Side-chain swaps in a minibinder against a phosphopantetheine-binding protein

The site on this phosphopantetheine-binding protein from Actinomycetes sets exposed nonpolar side chains among acidic ones. A binder must cover the greasy surface without stranding the carboxylates, which are costly to take out of water.

Target sequence: MSDRITEESFVAAFSAALEEVTEEPLPPGFTLDSKFIDLDLDSMSRLEVITCLEDRLQQVIGDRMLGQSFTPRDLLDALNERSSGEKD

Starting binder: MSSSPSSAEDEAEYRRLAREFSEKFAAIRAELLRMVRNGGTPREIREVRAEIRELIDAILAVEGSDEVLERLKRLLRENFRALRPLLKQL

Predicted starting complex, target first:
Amino acid sequence: MSDRITEESFVAAFSAALEEVTEEPLPPGFTLDSKFIDLDLDSMSRLEVITCLEDRLQQVIGDRMLGQSFTPRDLLDALNERSSGEKD
Amino acid sequence: MSSSPSSAEDEAEYRRLAREFSEKFAAIRAELLRMVRNGGTPREIREVRAEIRELIDAILAVEGSDEVLERLKRLLRENFRALRPLLKQL
Repeated sequence: MSDRITEESFVAAFSAALEEVTEEPLPPGFTLDSKFIDLDLDSMSRLEVITCLEDRLQQVIGDRMLGQSFTPRDLLDALNERSSGEKD
Repeated sequence: MSSSPSSAEDEAEYRRLAREFSEKFAAIRAELLRMVRNGGTPREIREVRAEIRELIDAILAVEGSDEVLERLKRLLRENFRALRPLLKQL
């Protein structure tokens, strides 16, 4: 039950992760549907953001979520799909 | 327990690549540990970060069966999760 992640909680964690990695705030017009390619993240920065996000949420994100065409919503959906199917 | 010829070929290919990439991750981890213990210069930190990026790019550029590529992505994610605590200390 404690593993369900709201959009608001996710956006806060994602914003913090992105700022930690890039030292910049979320870009104007950011939504959960903004693609990683539109955030100008190189391969290492994408991994840093994803891994930082995992740490902040205390959750594991699917290992395939590395492409530039993924969105933060894709990550959120993957996290909630997993948590809805598991209990600790 | 059975295996198919394509599964055996994928396993051999994965093991070859995994050994190569894991050796590179181990070398990077040793370098990061040294820098955490002894201090690293800004140049050394930038250089090791460039090494990590090059390794990530090399892994992501691999061509092969979907099974091999998926296992390599798992290997990448697991190794990067292990490196991150050291990177944060620099």

The starting design, a 90-residue minibinder, meets the site with its second and third helices. Each mutant is compared with the reference, the best design up to that point. All structures and changes in binding are computed, not measured.

Mutant 1 combines L60D and R81P. The binder's Leu60 rests on the target's Leu66, and Arg81 forms salt bridges with the target's Glu54 and Asp63. Relative to the reference, the pair makes a far poorer predicted binder. No reliable pose emerges. Proline probably disturbs helix 3 while removing a useful charge, and aspartate suits a leucine neighbour badly, though the effects cannot be separated.

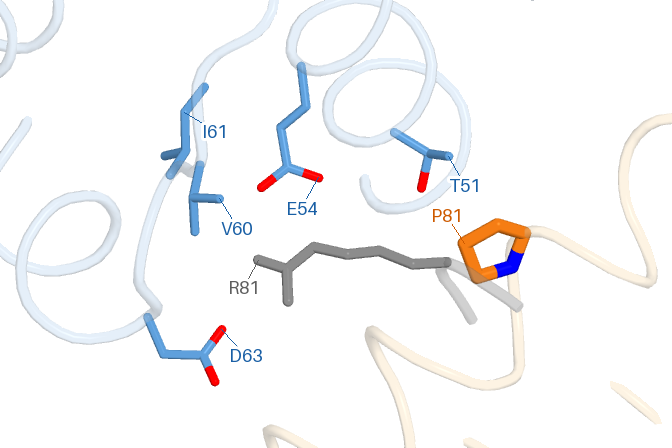
R81P near the target's Glu54 and Asp63, with the old side chain gray, the new one orange and target residues blue. The close-ups each come from a single predicted structure, whose polar contacts are dashed; some don't hold up in repeat predictions, and the text doesn't count them.

Mutant 2 carries R53E and L76F. Arg53, on binder helix 2, lies against the target's Asp42 and Met44, while Leu76, on helix 3, meets its Leu47. In this variant, predicted recognition is much poorer. The binder has no dependable placement. Glutamate may repel Asp42, and phenylalanine may crowd Leu47.

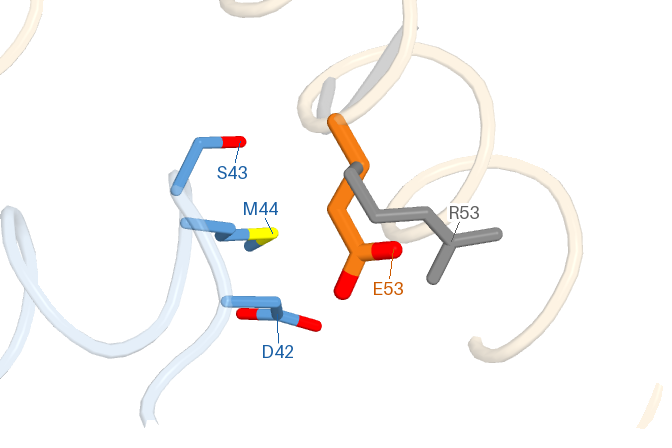
R53E, overlaid on the reference pose, with the target's Asp42, Ser43 and Met44.

Mutant 3 swaps E70L and R84Y, both on helix 3. Glu70 pairs with the target's Arg64, and Arg84 bridges to its Glu20 and Asp55 while lying on Thr51 and Cys52. With these swaps, the binder is expected to bind more avidly, and both are carried forward. Leu70 now packs against the target's Arg64 and Tyr84 against its Glu48, Thr51 and Cys52, while the binder's Phe80 leaves Met44. A ring covering this weakly polar patch may be worth more than exposed salt bridges, but neither swap is tested alone.

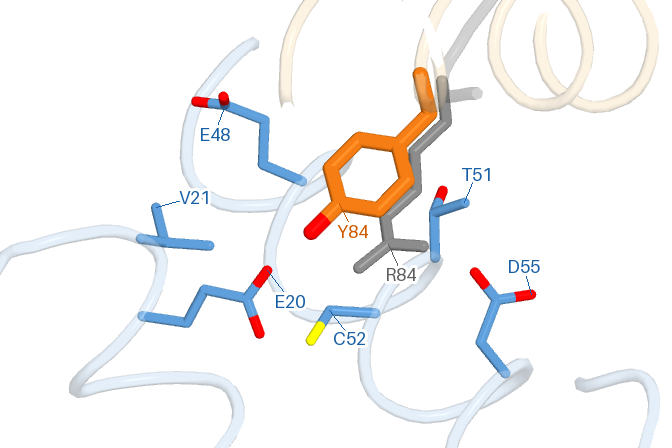
R84Y with the target's Glu20, Glu48, Thr51, Cys52 and Asp55.

Mutant 4 introduces G40A and T41S in a binder loop and L69R on helix 3. None of the old residues touches the target consistently. Together the swaps make a better predicted binder, which becomes the reference. The new residues also lack steady contacts. Elsewhere, the binder's Lys73 and Arg74 stop packing on the target's Leu66 and Asp63, respectively, and Arg77 loses its hydrogen bond to the target's Gly62 backbone. The contacts do not explain the gain.

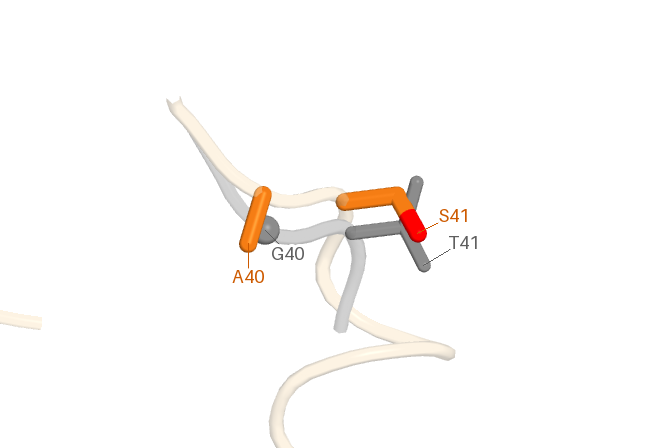
G40A and T41S, with no target residue close enough to draw.

Mutant 5 pairs K73I with A82K on helix 3. Lys73 now only grazes the target's Asp63, and Ala82 has no steady partner. Modelled recognition is poorer, so the reference stands. Ile73 reaches the target's Leu66, Lys82 finds no partner, and the contacts just lost by the binder's Arg74 and Arg77 return. Added contacts need not improve a design, and they leave this decline unexplained.

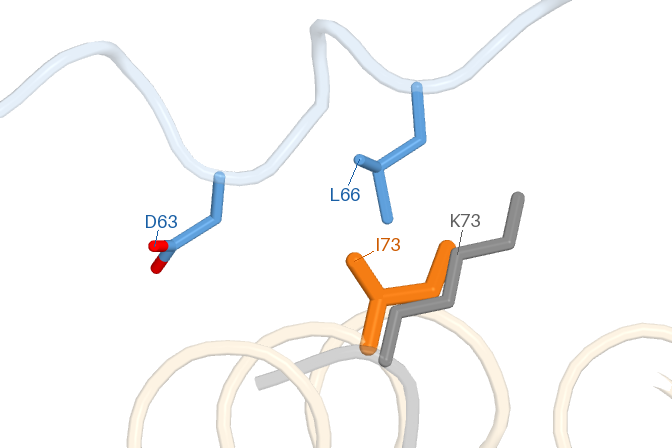
K73I with the target's Asp63 and Leu66.

Mutant 6 makes R49H and L60F on helix 2. Arg49 packs on the target's Met44 and pairs with its Glu48, whereas Leu60 now merely brushes its Ser43. The binder is predicted to bind far less avidly. Its pose is unresolved. Histidine, shorter and mostly neutral, probably forfeits the salt bridge, and the phenyl ring may not fit at position 60.

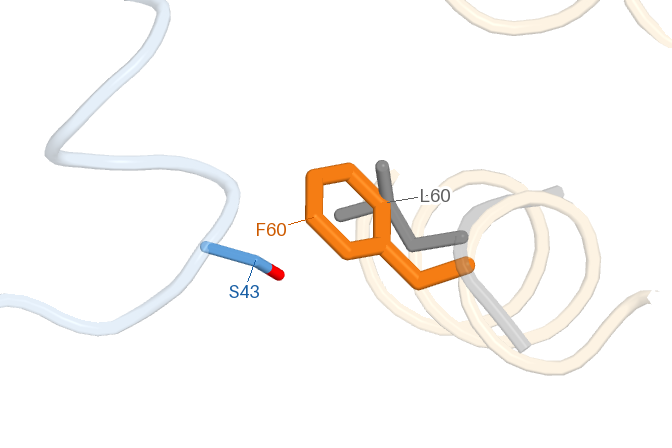
L60F, overlaid on the reference pose, with the target's Ser43.

Mutant 7 carries L76I and R81N. Leu76 sits on the target's Leu47, and Arg81 binds the target's Glu54 carboxylate and Ile61 backbone. Relative to the reference, these swaps make a poorer binder in the model. Ile76 still meets Leu47, but Asn81 only skims the target's Thr51. The binder's Phe80 shifts from Thr51 to Met44, and Tyr84 leaves Glu48. Lost reach and charge at position 81 are a likely cause, although isoleucine's different shape may contribute.

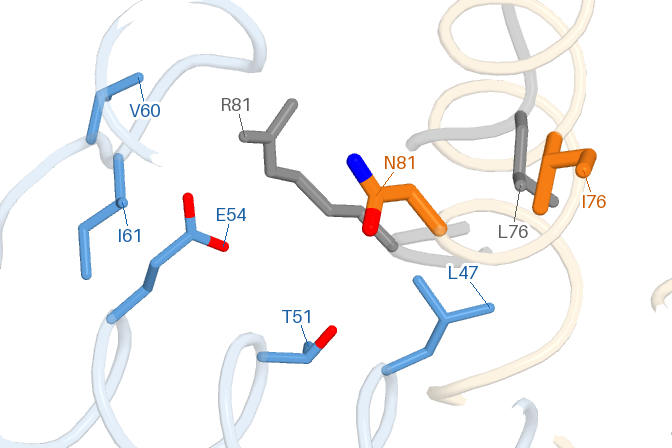
R81N and L76I with the target's Leu47, Thr51, Glu54 and Ile61.

Mutant 8 combines R49H with R77F. Arg49 holds the target's Met44 and Glu48, and Arg77, on helix 3, bridges its Glu54 and Asp63 and hydrogen-bonds to its Ile61 backbone. Predicted recognition is poorer. His49 keeps only Met44, and Phe77 lies against the target's Leu47, Gly62, Asp63 and Leu66. The binder's Asp57 releases the target's Ser43, and its Leu87 loses a contact with Met44. Nonpolar packing apparently fails to repay the lost polar bonds.

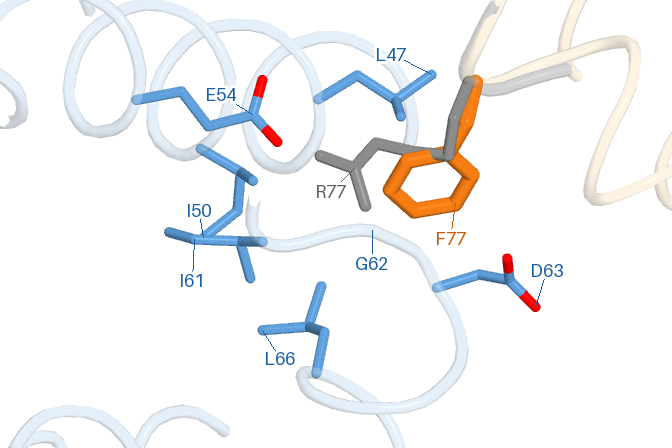
R77F with the target's Leu47, Glu54, Gly62, Asp63 and Leu66.

Mutant 9 swaps R74H and K88P on helix 3. Arg74 engages the target's Asp63 through a salt bridge and a backbone hydrogen bond, and Lys88 pairs with the target's Glu20. With these swaps, the binder may well bind about as before, by prediction, and the reference is retained. His74 keeps the backbone bond and replaces the salt bridge with a hydrogen bond, while Pro88 has no steady contact. These peripheral charges seem dispensable, and proline probably does little harm so near the chain end.

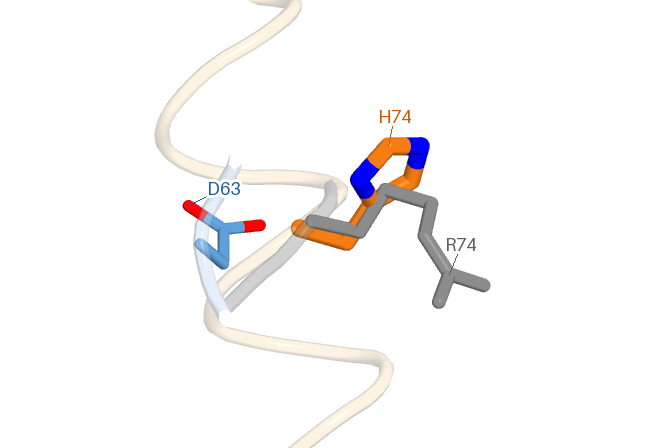
R74H with the target's Asp63.

Mutant 10 joins R49H to I56Y. Arg49 contacts the target's Met44 and Glu48, and Ile56, on helix 2, nestles among its Ser43, Met44 and Leu47. The pair makes a far poorer predicted binder. No credible pose is found. Since mutant 8 keeps a pose with His49, tyrosine's bulk in this enclosed position is the stronger suspect.

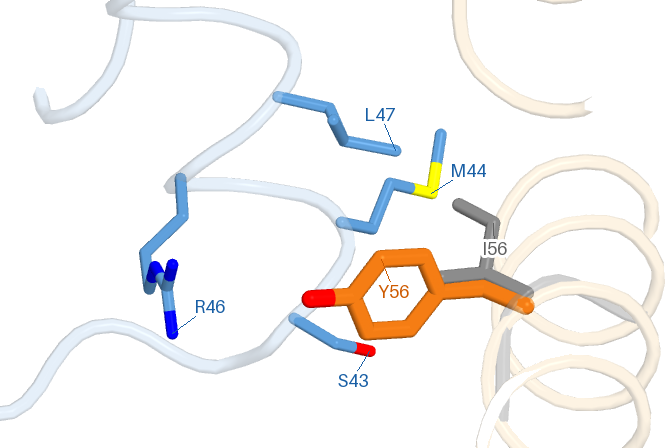
I56Y, overlaid on the reference pose, with the target's Ser43, Met44, Arg46 and Leu47.

Mutant 11 introduces E67T and R69K on helix 3, where neither old residue has a steady target contact. Computed recognition is essentially intact, and the reference is unchanged. The new residues likewise stay clear, although the binder's Leu87 slips off the target's Met44. These positions probably tolerate polar replacements because they lie outside the interface.

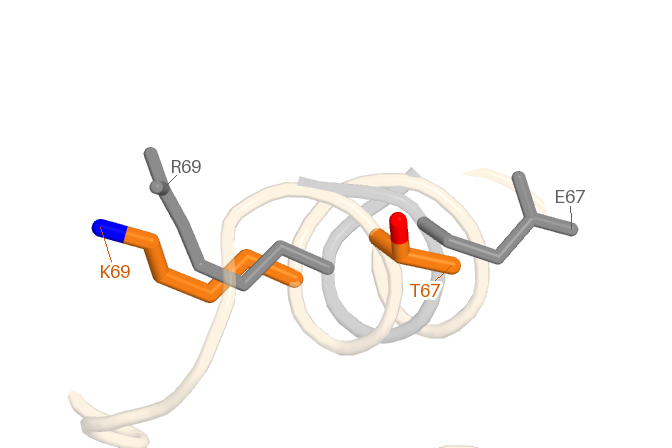
E67T and R69K, with no target residue near enough to show.

Mutant 12 carries I52K and L70A. Ile52, on helix 2, packs against the target's Met44, and Leu70 by now has only a glancing contact with its Asp63. The binder is expected to bind much less avidly. The model cannot place it reliably. Given Leu70's marginal role at the interface, a charge forced against methionine is the likelier cause.

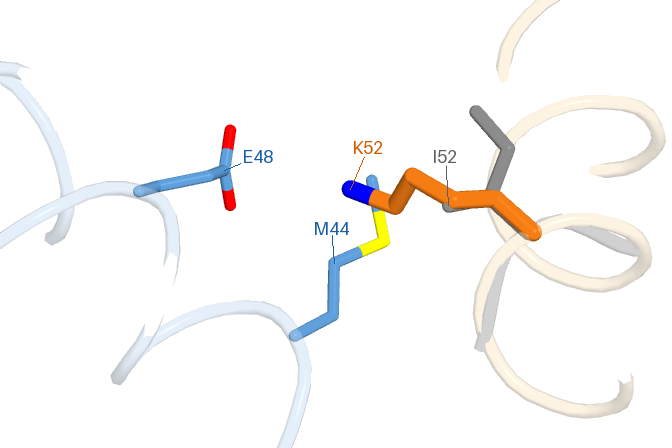
I52K, overlaid on the reference pose, with the target's Met44 and Glu48.

Mutant 13 makes R19A, R53A and Y84A. Arg19, on helix 1, has no steady target contact, Arg53 covers the target's Asp42 and Met44, and Tyr84 covers its Glu48, Thr51 and Cys52. These swaps make a far poorer predicted binder than the reference. Ala53 scarcely reaches Met44, and Ala84 scarcely reaches Thr51. The binder's Lys73 and Arg77 gain the target's Leu66, apparently too little to offset the surface left bare.

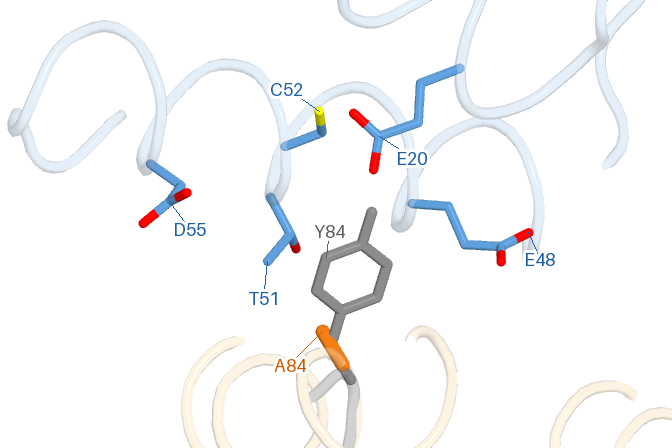
Y84A with the target's Glu48, Thr51 and Cys52.

Mutant 14 combines I52T, R77Y and L87A. Ile52 and Leu87 both touch the target's Met44, and Arg77 binds its Glu54, Asp63 and Ile61. Modelled recognition is poorer. Thr52 keeps Met44, but Ala87 does not. Tyr77 hydrogen-bonds to the target's Glu54 and Gly62 backbone and packs on Asp63. The binder's Asp57 loses Ser43, and Lys88 switches from the target's Glu20 to Asp55. A neutral hydroxyl probably substitutes poorly for arginine's charge, and thinner cover on Met44 may add to the cost.

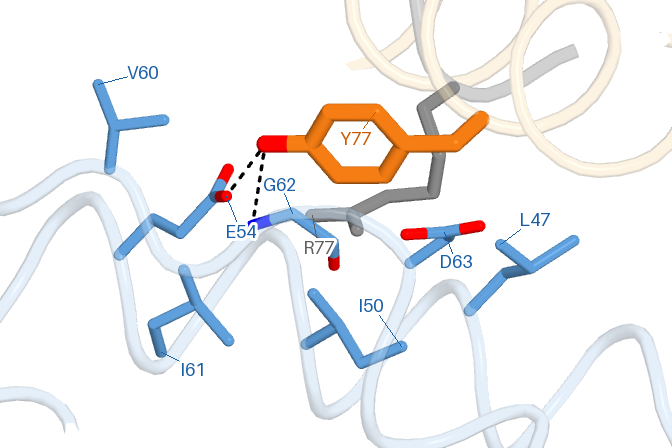
R77Y with the target's Glu54, Ile61, Gly62 and Asp63.

Mutant 15 swaps S2P, L33E and R53A. Ser2, near the binder's N-terminus, and Leu33, on helix 1, lack steady target contacts, while Arg53 lies on the target's Asp42 and Met44. The binder is predicted to bind less avidly. Pro2 and Glu33 stay clear, Ala53 hardly meets Met44, and the binder's Arg77 gains the target's Leu66. Lost packing at position 53 is a plausible cause. The steeper fall in mutant 13, which shares R53A, suggests that Tyr84 also matters, though the other swaps differ.

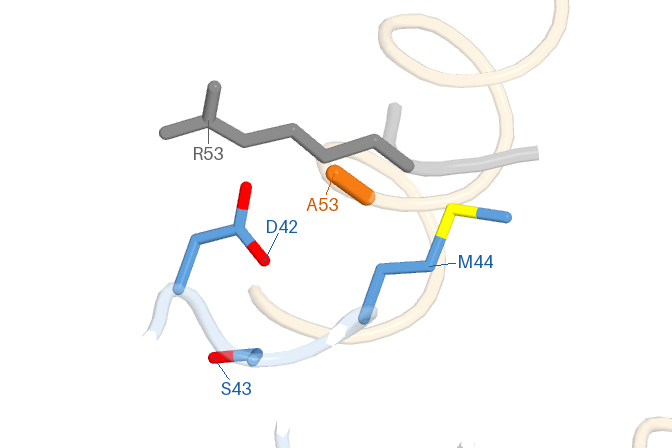
R53A with the target's Asp42, Ser43 and Met44.

Mutant 16 pairs L60Q with R77I. Leu60 lightly touches the target's Ser43, and Arg77 holds its Glu54, Asp63 and Ile61. Relative to the reference, the pair makes a poorer predicted binder. Gln60 remains marginal, and Ile77 only packs on Asp63. As with phenylalanine and tyrosine here, removing the positive charge between target carboxylates is the likely cost.

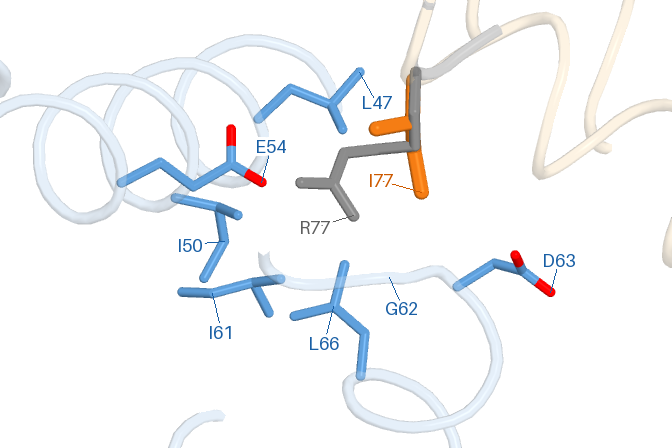
R77I with the target's Glu54, Ile61, Gly62 and Asp63.

The best design overall is mutant 4, which carries G40A, T41S, L69R, E70L and R84Y. It is predicted to bind better than the start, with a confidently modelled interface.

Final binder: MSSSPSSAEDEAEYRRLAREFSEKFAAIRAELLRMVRNGASPREIREVRAEIRELIDAILAVEGSDEVRLRLKRLLRENFRALYPLLKQL

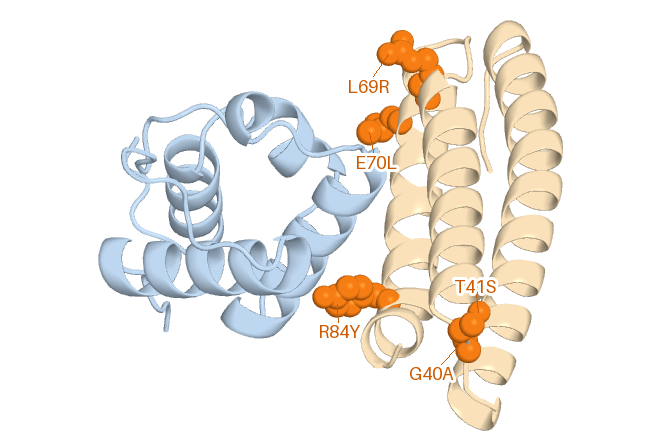
The final complex, with the target pale blue, the binder pale orange and side chains that differ from the start as orange spheres.

The predictions favor a close-fitting nonpolar centre with positive charges around it, although every swap is tested in combination. Over the target's Met44 and Leu47, they favor aliphatic side chains at binder positions 52, 56 and 76, with Phe80 alongside and Tyr84 spanning the target's Glu48, Thr51 and Cys52. The acidic surface appears to want long cationic side chains: binder Arg77 and Arg81 at the target's Glu54 and Ile61 backbone, with Arg77 also reaching Asp63, Arg49 at Glu48, and Arg53 over Asp42 and Met44. The binder's Asp57 supplies a hydrogen bond to the target's Ser43.

Binder positions 67, 69, 74 and 88 appear tolerant. The predictions argue against aromatic bulk at 56, 60 or 76, a charge at 52, an acid at 53 or 60, alanine at 53 or 84, proline within the contact stretch of helix 3, and neutral replacements for the arginines at 49, 77 and 81.